Client: The target is a C2 domain-containing protein from Mesangiospermae: MKTLSRSIEITIISAEDLRIHGRPIKNNAFVAVQTASDATRSTSVDTTGGNYPSWNEMLELPLPREAQFVRVEVQCRTSSGTKAVAGAHVPVSDFAGGWIPDGYLTFLSYRLRKLNGERNGIINLSIRVKGKGDVASSMDGTYFSSSSSSSCGGGGGGGGVAIGVPVMWGKESRIN

The starting nanobody is: EVQLVESGGGLVQAGGSLRLSCVASGITLEDDWLAWYRQPPGNERDWVATIVLIFTYYADSVKGRFTVSRDNAKNTLYLQMNSLEPEDTATYYCWDADADIWGQGTLVTVSS

The two are predicted to dock like this:
């Protein structure tokens, strides 16, 4: 009997209008993504975007069956370590379950908040649940049987990503 | 009618403890960003603590002394304050950041 485990592909696209102590951040931001206490991945540091950083980085993480949310936190690298800038909790129901099939790529934006609850920026991302046999092209991009399509075009999902644009308005209202 | 009502404030000697409660009606607290703020006399409101889902965060000045928690069955947010100091004297407010609703506050006075 094999325990089914799921994974997600989350692409951290960009953030907007990030501040520390009321001032725009500098070129030192990265994003940590956590699906469980021991399941954390991070983007590289953005060195060019200032307070509008851009990563376009896909991260793959396990998604525990009981997980209700994915934690997304923007941090800045400093001389003494890292500092939390702002975060969001992405509900799993925004990208999985209901009438959303596995493998469907969902584009979402969330209001980021400081630890004190105050708004600080926006995070833009895409996310999908990988099923068995579902092959993302981001690493290999060249295989067929569906795995090799198009990732060669850059950081985006393969050209074969059907954006079947869901009406994600309900999700964008979470920017509030 | 949507409101948050704080209680549990009062006069306490330095080194003492208090537990504040914030009872919500008309909204459900369970999934919201919830915070405690305090306003010392004559000063601006300062952030104290946050709870969202299972995560808790604290201002440096209270870390290790204060504990935020939530009881979803009672729709109530708590702040346990231990080792109180005169500098903790303030009106304490709860805030539901998602709903953008504040309580009316409860006064805590810490005497020497």
């Amino acid at each position: 009997m094999k325990t089914l485990s799921r994974s997600i592909e989350i692409t951290i696209i960009s953030a907007e209008d990030l501040r520390i102590h009321g001032r725009p951040i500098k070129n030192n931001a990265f994003v940590a993504v956590q699906t469980a206490s021991d399941a954390t991945r991070s983007t590289s540091v953005d060195t060019t975007g200032g307070n509008y950083p851009s990563w376009n980085e896909m991260l793959e993480l396990p998604l525990p069956r009981e997980a209700q949310f994915v934690r997304v936190e923007v941090q800045c690298r400093t001389s003494s370590g890292t500092k939390a800038v702002a975060g969001a909790h992405v509900p799993v129901s925004d990208f999985a379950g209901g009438w959303i099939p596995d493998g469907y790529l969902t584009f979402l934006s969330y209001r980021l908040r400081k630890l004190n609850g105050e708004r600080n920026g926006i995070i833009n991302l895409s996310i999908r649940v990988k099923g068995k046999g579902d092959v993302a092209s981001s690493m290999d991009g060249t295989y067929f049987s569906s795995s090799s399509s198009s990732s060669c075009g850059g950081g985006g999902g393969g050209g074969g990503v059907a954006i079947g644009v869901p009406v994600m308005w309900g999700k964008e209202s979470r920017i509030n | 009618e949507v409101q948050l009502v704080e209680s549990g404030g009062g006069l306490v000697q330095a080194g003492g403890s208090l537990r504040l409660s914030c009872v919500a009606s008309g909204i459900t607290l369970e999934d919201d960003w919830l915070a405690w703020y305090r306003q010392p006399p004559g000063n601006e409101r300062d952030w104290v603590a946050t709870i969202v889902l299972i995560f808790t965060y604290y201002a440096d000045s209270v870390k290790g002394r204060f504990t935020v928690s939530r009881d979803n069955a009672k729709n109530t947010l708590y702040l346990q304050m231990n080792s109180l100091e005169p500098e903790d004297t303030a009106t304490y407010y709860c805030w539901d950041a998602d709903a953008d609703i504040w309580g009316q506050g409860t006064l805590v006075t810490v005497s020497s």

Consultant: Every structure and binding outcome here is a model's prediction, not a measurement.

Client: Numbering sequentially along each chain, how does binding shift, if at all, with the binder mutant p.Val52Tyr/p.Leu53Tyr/p.Asp98Tyr?

Consultant: Predicted binding shifts upward, making this the running best. In the binder's CDR2 loop, Tyr52 rests against target His89, which valine only grazed, while Tyr53 keeps leucine's contact with target Phe69 but loses His89. In CDR3, Tyr98 trades a salt bridge to target Arg113 for packing against Arg113, Lys171 and Glu172. As the binder moves, its Tyr57 gains a hydrogen bond to His89 and its Trp33 leaves target Lys114. No single substitution can take the credit.

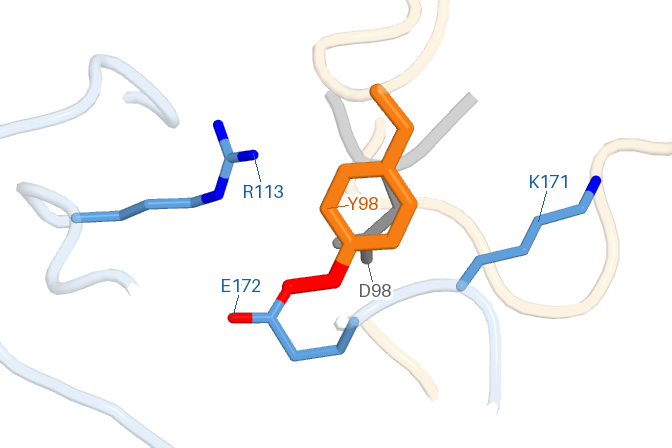
The p.Asp98Tyr site, with the old side chain gray, the new one orange, and target Arg113, Lys171 and Glu172 blue. The close-ups each come from a single predicted structure, whose polar contacts are dashed; the text counts only contacts that most of the models share.

Client: Choose one label for p.Tyr57Phe: beneficial, detrimental, or neutral.

Consultant: Strongly detrimental, by prediction. Phenylalanine still touches target Leu115 but loses both the hydrogen bond and the packing with target His89. The binder shifts, and its Phe55 leaves target Arg71. Only a hydroxyl is removed, so that group probably helps position the loop.

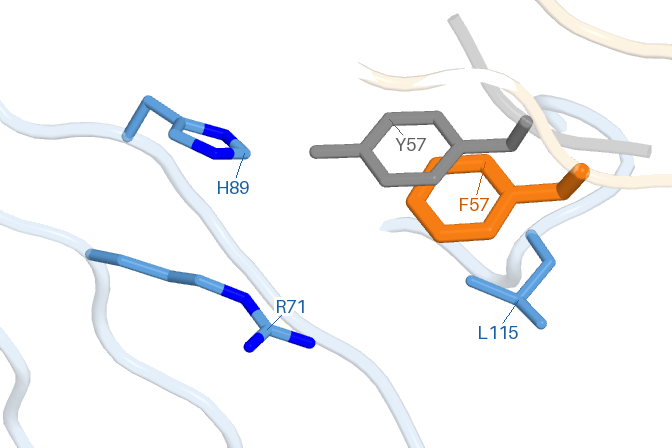
The p.Tyr57Phe site beside target Arg71, His89 and Leu115.

Client: Is p.Tyr53Asp likely to hurt the interaction?

Consultant: Yes, it is predicted to hurt badly. Aspartate still reaches target Phe69, but in the shifted pose binder Phe55 loses Phe69 and binder Tyr57 loses its hydrogen bond to target His89. A small, charged group is plausibly a poor replacement for a ring against Phe69's nonpolar face.

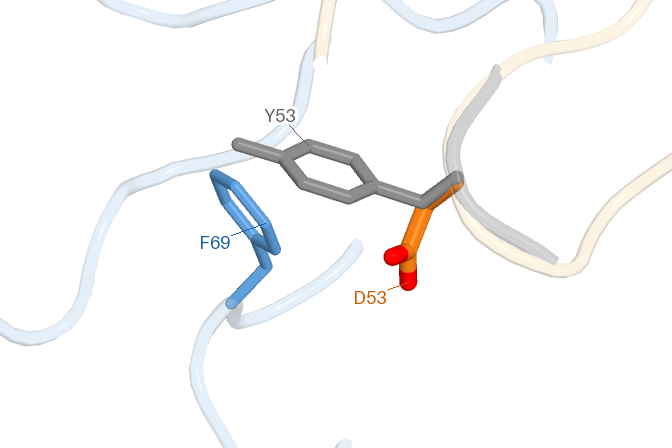
The p.Tyr53Asp site beside target Phe69, with the old binder overlaid on the new pose.

Client: Is binding preserved, improved, or reduced following p.Phe55Asp?

Consultant: Reduced, in the model. Phenylalanine lies against target Phe69, Arg71 and His89. Aspartate gives up Phe69, forming a salt bridge with Arg71 and a hydrogen bond with His89. Binder Ile54 now reaches Phe69, but binder Tyr57 loses its bond to His89. The new polar contacts apparently cannot repay those losses.

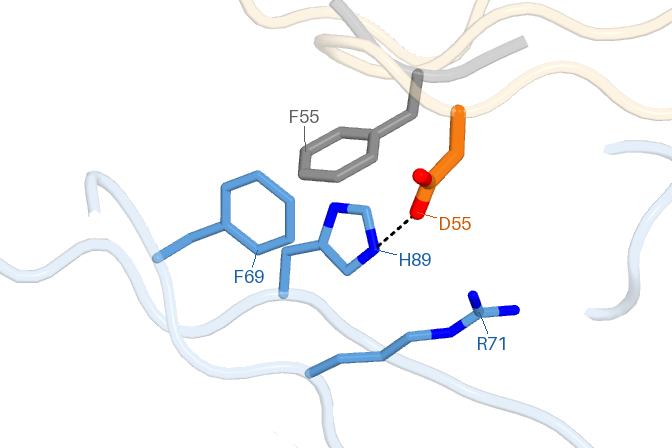
The p.Phe55Asp site with target Phe69, Arg71 and His89.

Client: If p.Ile54Gln/p.Tyr98Asp were made, would binding suffer?

Consultant: No, it is expected to improve, and this mutant becomes the running best. Gln54 settles against target Phe69, where isoleucine had no lasting contact. Restoring Asp98 exchanges tyrosine's packing for the original salt bridge, pairing its negative charge with target Arg113. Either substitution, or both, could supply the gain.

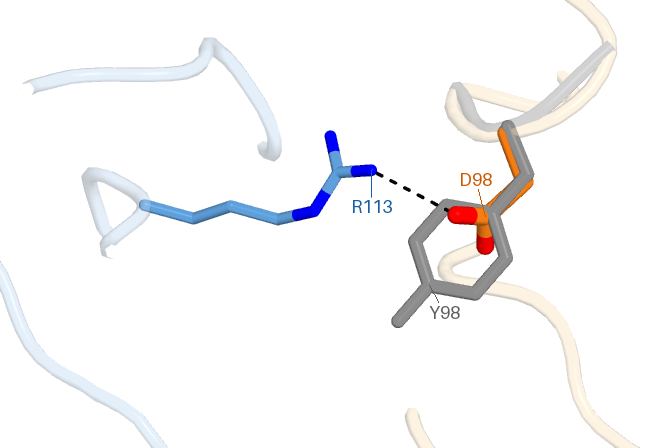
The p.Tyr98Asp site beside target Arg113, with the old binder overlaid on the new pose.

Client: Does p.Tyr52Trp/p.Tyr53Trp/p.Phe55Val improve or worsen binding?

Consultant: It greatly worsens predicted binding, and the binder sits differently. Trp52 and Trp53 keep the tyrosines' respective partners, target His89 and Phe69, but Val55 holds none of phenylalanine's contacts. The added bulk, the missing ring at 55, or both may be responsible.

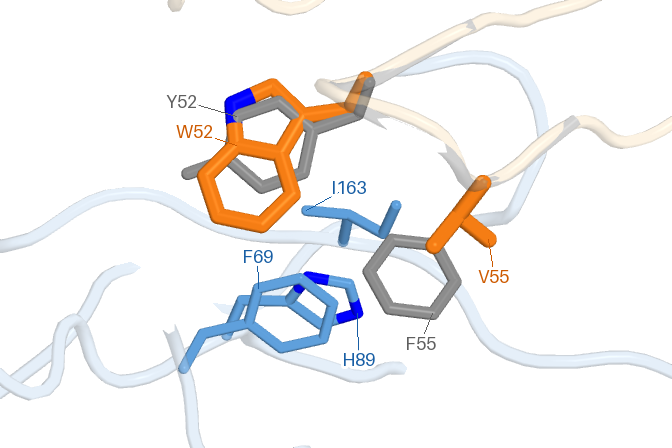
The p.Tyr52Trp/p.Phe55Val sites with target Phe69, His89 and Ile163, the old binder overlaid on the new pose.

Client: How does binding shift, if at all, with p.Tyr57Leu?

Consultant: Sharply downward, the model predicts. It finds no reliable placement for the binder, so the new contacts are unknown. Leucine is hydrophobic but cannot reproduce tyrosine's hydrogen bond to target His89 or its flat ring, which may explain the drop.

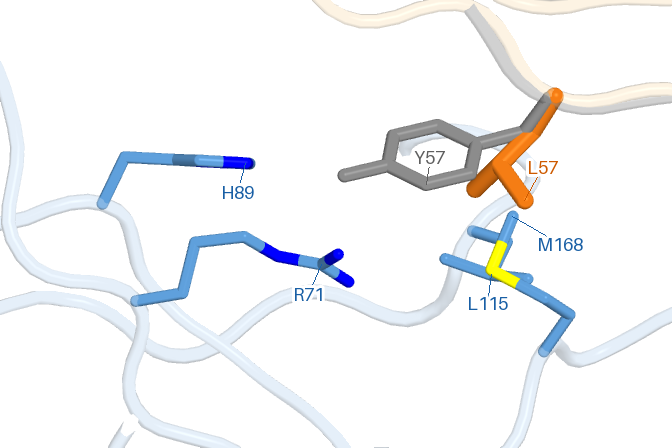
The p.Tyr57Leu mutant overlaid on the earlier pose, with target Arg71, His89, Leu115 and Met168.

Client: Which label fits p.Phe55Val/p.Tyr57Trp: beneficial, detrimental, or neutral?

Consultant: Highly detrimental in the prediction, with no trustworthy arrangement of the complex. Both original rings lean on target His89. Valine offers less reach, and tryptophan is bulkier and lacks the hydroxyl, but their effects cannot be separated.

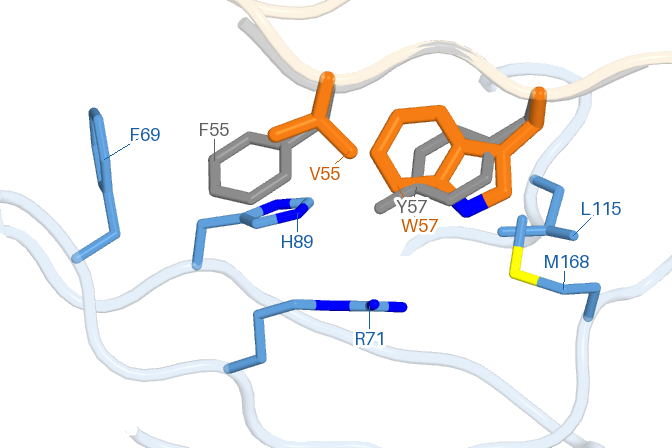
The p.Phe55Val/p.Tyr57Trp mutant overlaid on the earlier pose, with target Phe69, Arg71, His89, Leu115 and Met168.

Client: Is p.Tyr52Phe likely to harm the interaction?

Consultant: No, predicted binding stays about the same, so the running best keeps Tyr52. Phenylalanine retains the contact with target His89 and adds Phe69. The hydroxyl seems dispensable here, unlike that of binder Tyr57, which makes a hydrogen bond across the interface.

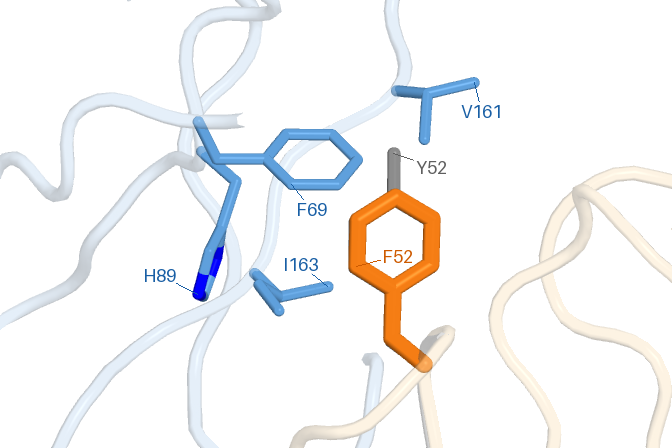
The p.Tyr52Phe site with target Phe69, His89, Val161 and Ile163, the old binder overlaid on the new pose.

Client: Following p.Tyr57Ile/p.Ala59Tyr/p.Trp95Ser, is binding preserved, improved, or reduced?

Consultant: Computed binding is greatly reduced, and the binder's position is uncertain. The mutant removes Tyr57, a partner of target His89 and Leu115, and Trp95, which covers target Gly117 and Glu118. It also enlarges position 59, which had no stable target contact. Losing Tyr57 could suffice, though the other substitutions may contribute.

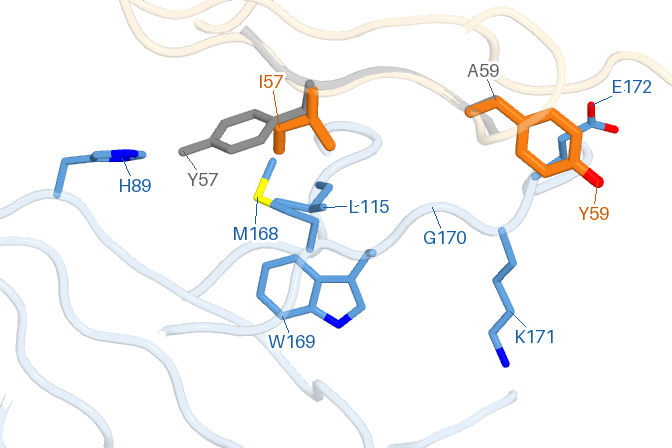
The p.Tyr57Ile/p.Ala59Tyr sites overlaid on the earlier pose, with target His89, Leu115, Met168, Trp169, Gly170, Lys171 and Glu172.

Client: Would binding suffer with p.Tyr57Ala?

Consultant: Yes, it is predicted to suffer. Alanine keeps target Leu115 but loses His89. The binder shifts, bringing its Phe55 onto Leu115 and taking its Tyr53 and Gln54 off target Phe69. This again suggests that tyrosine's hold on His89 matters, although the contacts do not clearly explain why alanine costs less than phenylalanine or leucine.

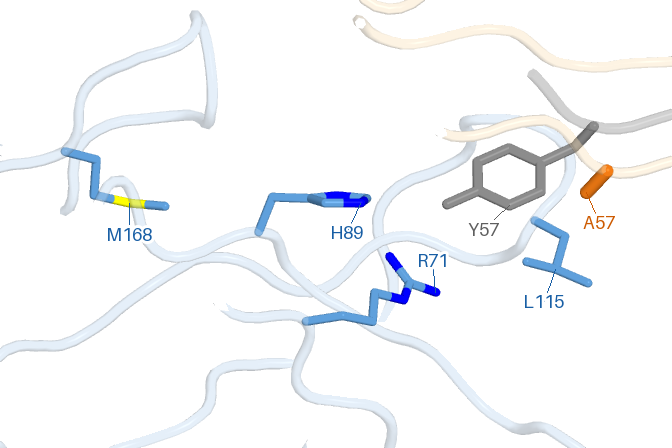
The p.Tyr57Ala site with target Arg71, His89, Leu115 and Met168.

Client: Can you tell me whether p.Tyr53Trp/p.Tyr57Gly/p.Tyr58Leu improves or worsens binding?

Consultant: It worsens modelled binding severely, leaving no dependable pose. Glycine removes the side chain that bonds to target His89 and may loosen the backbone. Tryptophan enlarges a ring facing target Phe69, while binder Tyr58 had no consistent contact to lose. The blame cannot be assigned to one substitution.

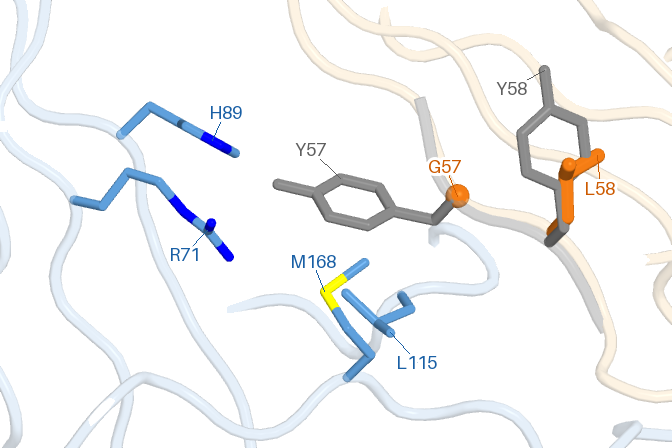
The p.Tyr57Gly/p.Tyr58Leu sites overlaid on the earlier pose, with target Arg71, His89, Leu115 and Met168.

Client: Which way, if any, does binding shift with p.Tyr52His?

Consultant: Upward, by prediction, and this becomes the running best. Histidine keeps tyrosine's packing against target His89 and adds a hydrogen bond to it. The pose adjusts so that binder Tyr53 also meets His89. Its ring nitrogens probably put a polar atom where neither tyrosine nor phenylalanine offers one.

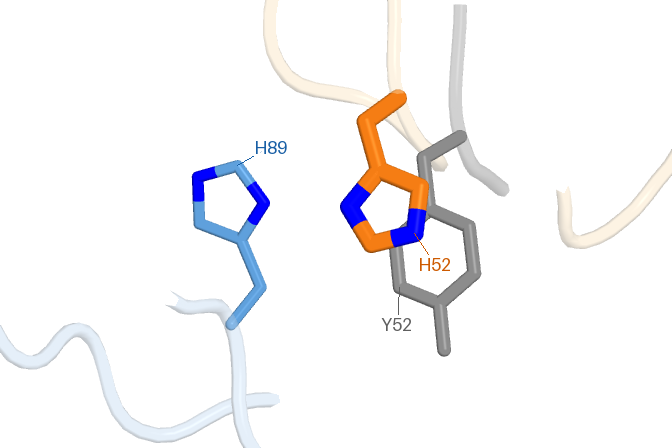
The p.Tyr52His site beside target His89.

Client: Is p.Thr28Pro/p.Thr50Asp beneficial, detrimental, or neutral?

Consultant: Very detrimental, according to the model, which cannot place the binder with confidence. Binder Thr50 hydrogen-bonds to the backbone of target Leu115, and aspartate may break that bond or bury a charge. Thr28 has no persistent target contact, but proline could reshape CDR1, so the cause remains open.

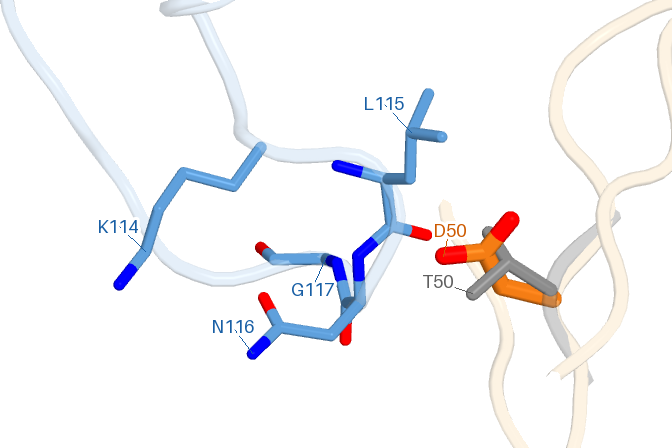
The p.Thr50Asp site overlaid on the earlier pose, with target Lys114, Leu115, Asn116 and Gly117.

Client: Is p.Phe55Gln likely to hurt the interaction?

Consultant: Yes, it is expected to hurt. Glutamine touches target Phe69 and His89, as phenylalanine does in the running best, and binder Gln54 even gains a hydrogen bond to target Gln68. The contacts alone do not explain the decline; a flexible amide may cover those rings less well.

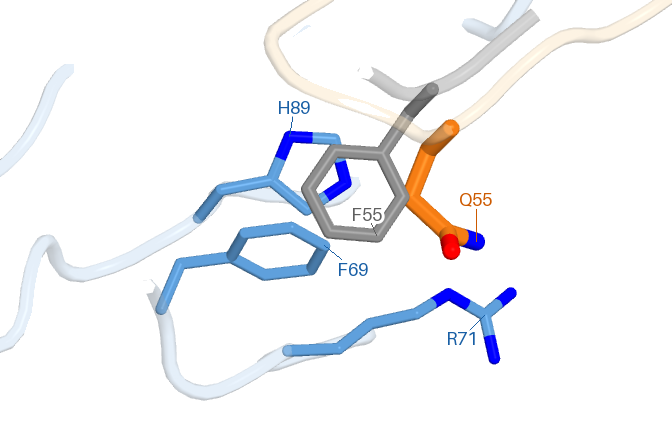
The p.Phe55Gln site with target Phe69, Arg71 and His89.

Client: Does p.Phe55Leu leave binding preserved, improved, or reduced?

Consultant: Reduced, as computed. Leucine keeps target Phe69 and His89 and adds Arg71, so no partner is lost. Since aspartate and glutamine also fall short, the position seems to prefer a flat aromatic ring, with hydrophobicity alone insufficient.

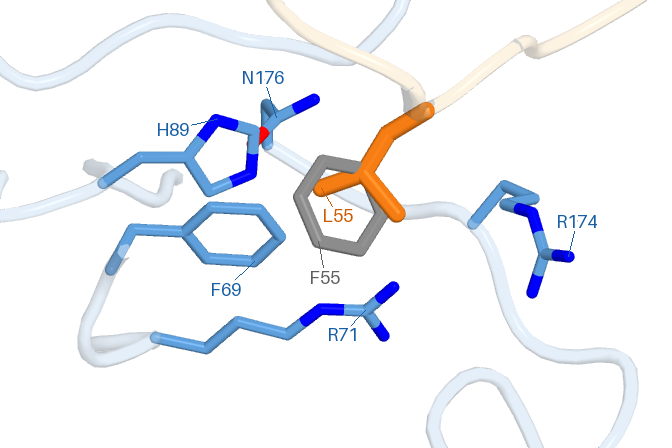
The p.Phe55Leu site with target Phe69, Arg71, His89, Arg174 and Asn176, the old binder overlaid on the new pose.

Client: Which design is best overall?

Consultant: The one carrying p.Val52His/p.Leu53Tyr/p.Ile54Gln relative to the start. It is predicted to bind far better than the starting nanobody, with a confidently modelled interface: EVQLVESGGGLVQAGGSLRLSCVASGITLEDDWLAWYRQPPGNERDWVATIHYQFTYYADSVKGRFTVSRDNAKNTLYLQMNSLEPEDTATYYCWDADADIWGQGTLVTVSS

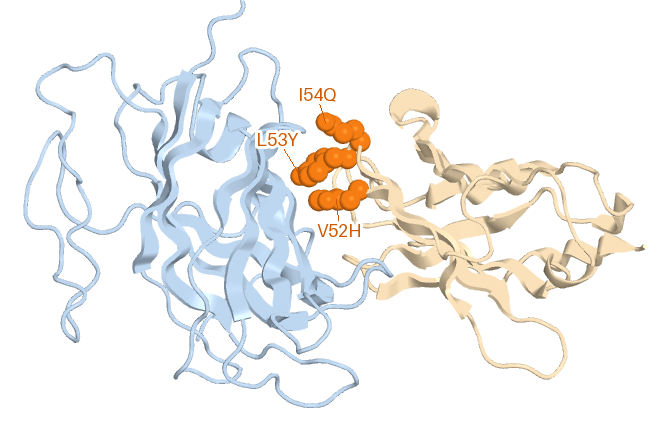
The final complex, with the target pale blue, the binder pale orange, and side chains that differ from the start as orange spheres.

Client: What does this target want from a binder?

Consultant: The predictions favor a CDR2 that surrounds target Phe69 and His89 with rings and well-placed hydrogen bonds. On the binder, that means Tyr57 and His52 bonding to His89, Phe55 against both target rings, and Tyr53 against both and target Pro91. Binder Gln54 touches Phe69, though its benefit is never isolated.

The modelled interface also holds a target loop. Binder Thr50 and Tyr37 bond to the backbones of target Leu115 and Asn116, respectively, and binder Trp47 covers both residues. Binder Trp95 lies over target Gly117 and Glu118, while binder Trp33 and Asp98 engage target Arg113. Nearby, binder Asp32 pairs with target Lys171. None of these binder positions is changed alone, so their needs are less certain.

The predictions argue against replacing Tyr57, even with phenylalanine, putting aspartate at 53, or giving up the ring at 55. They also disfavor the combinations containing tryptophan at 52 or 53, or aspartate at 50. An added polar contact looks most useful when the existing ring packing survives.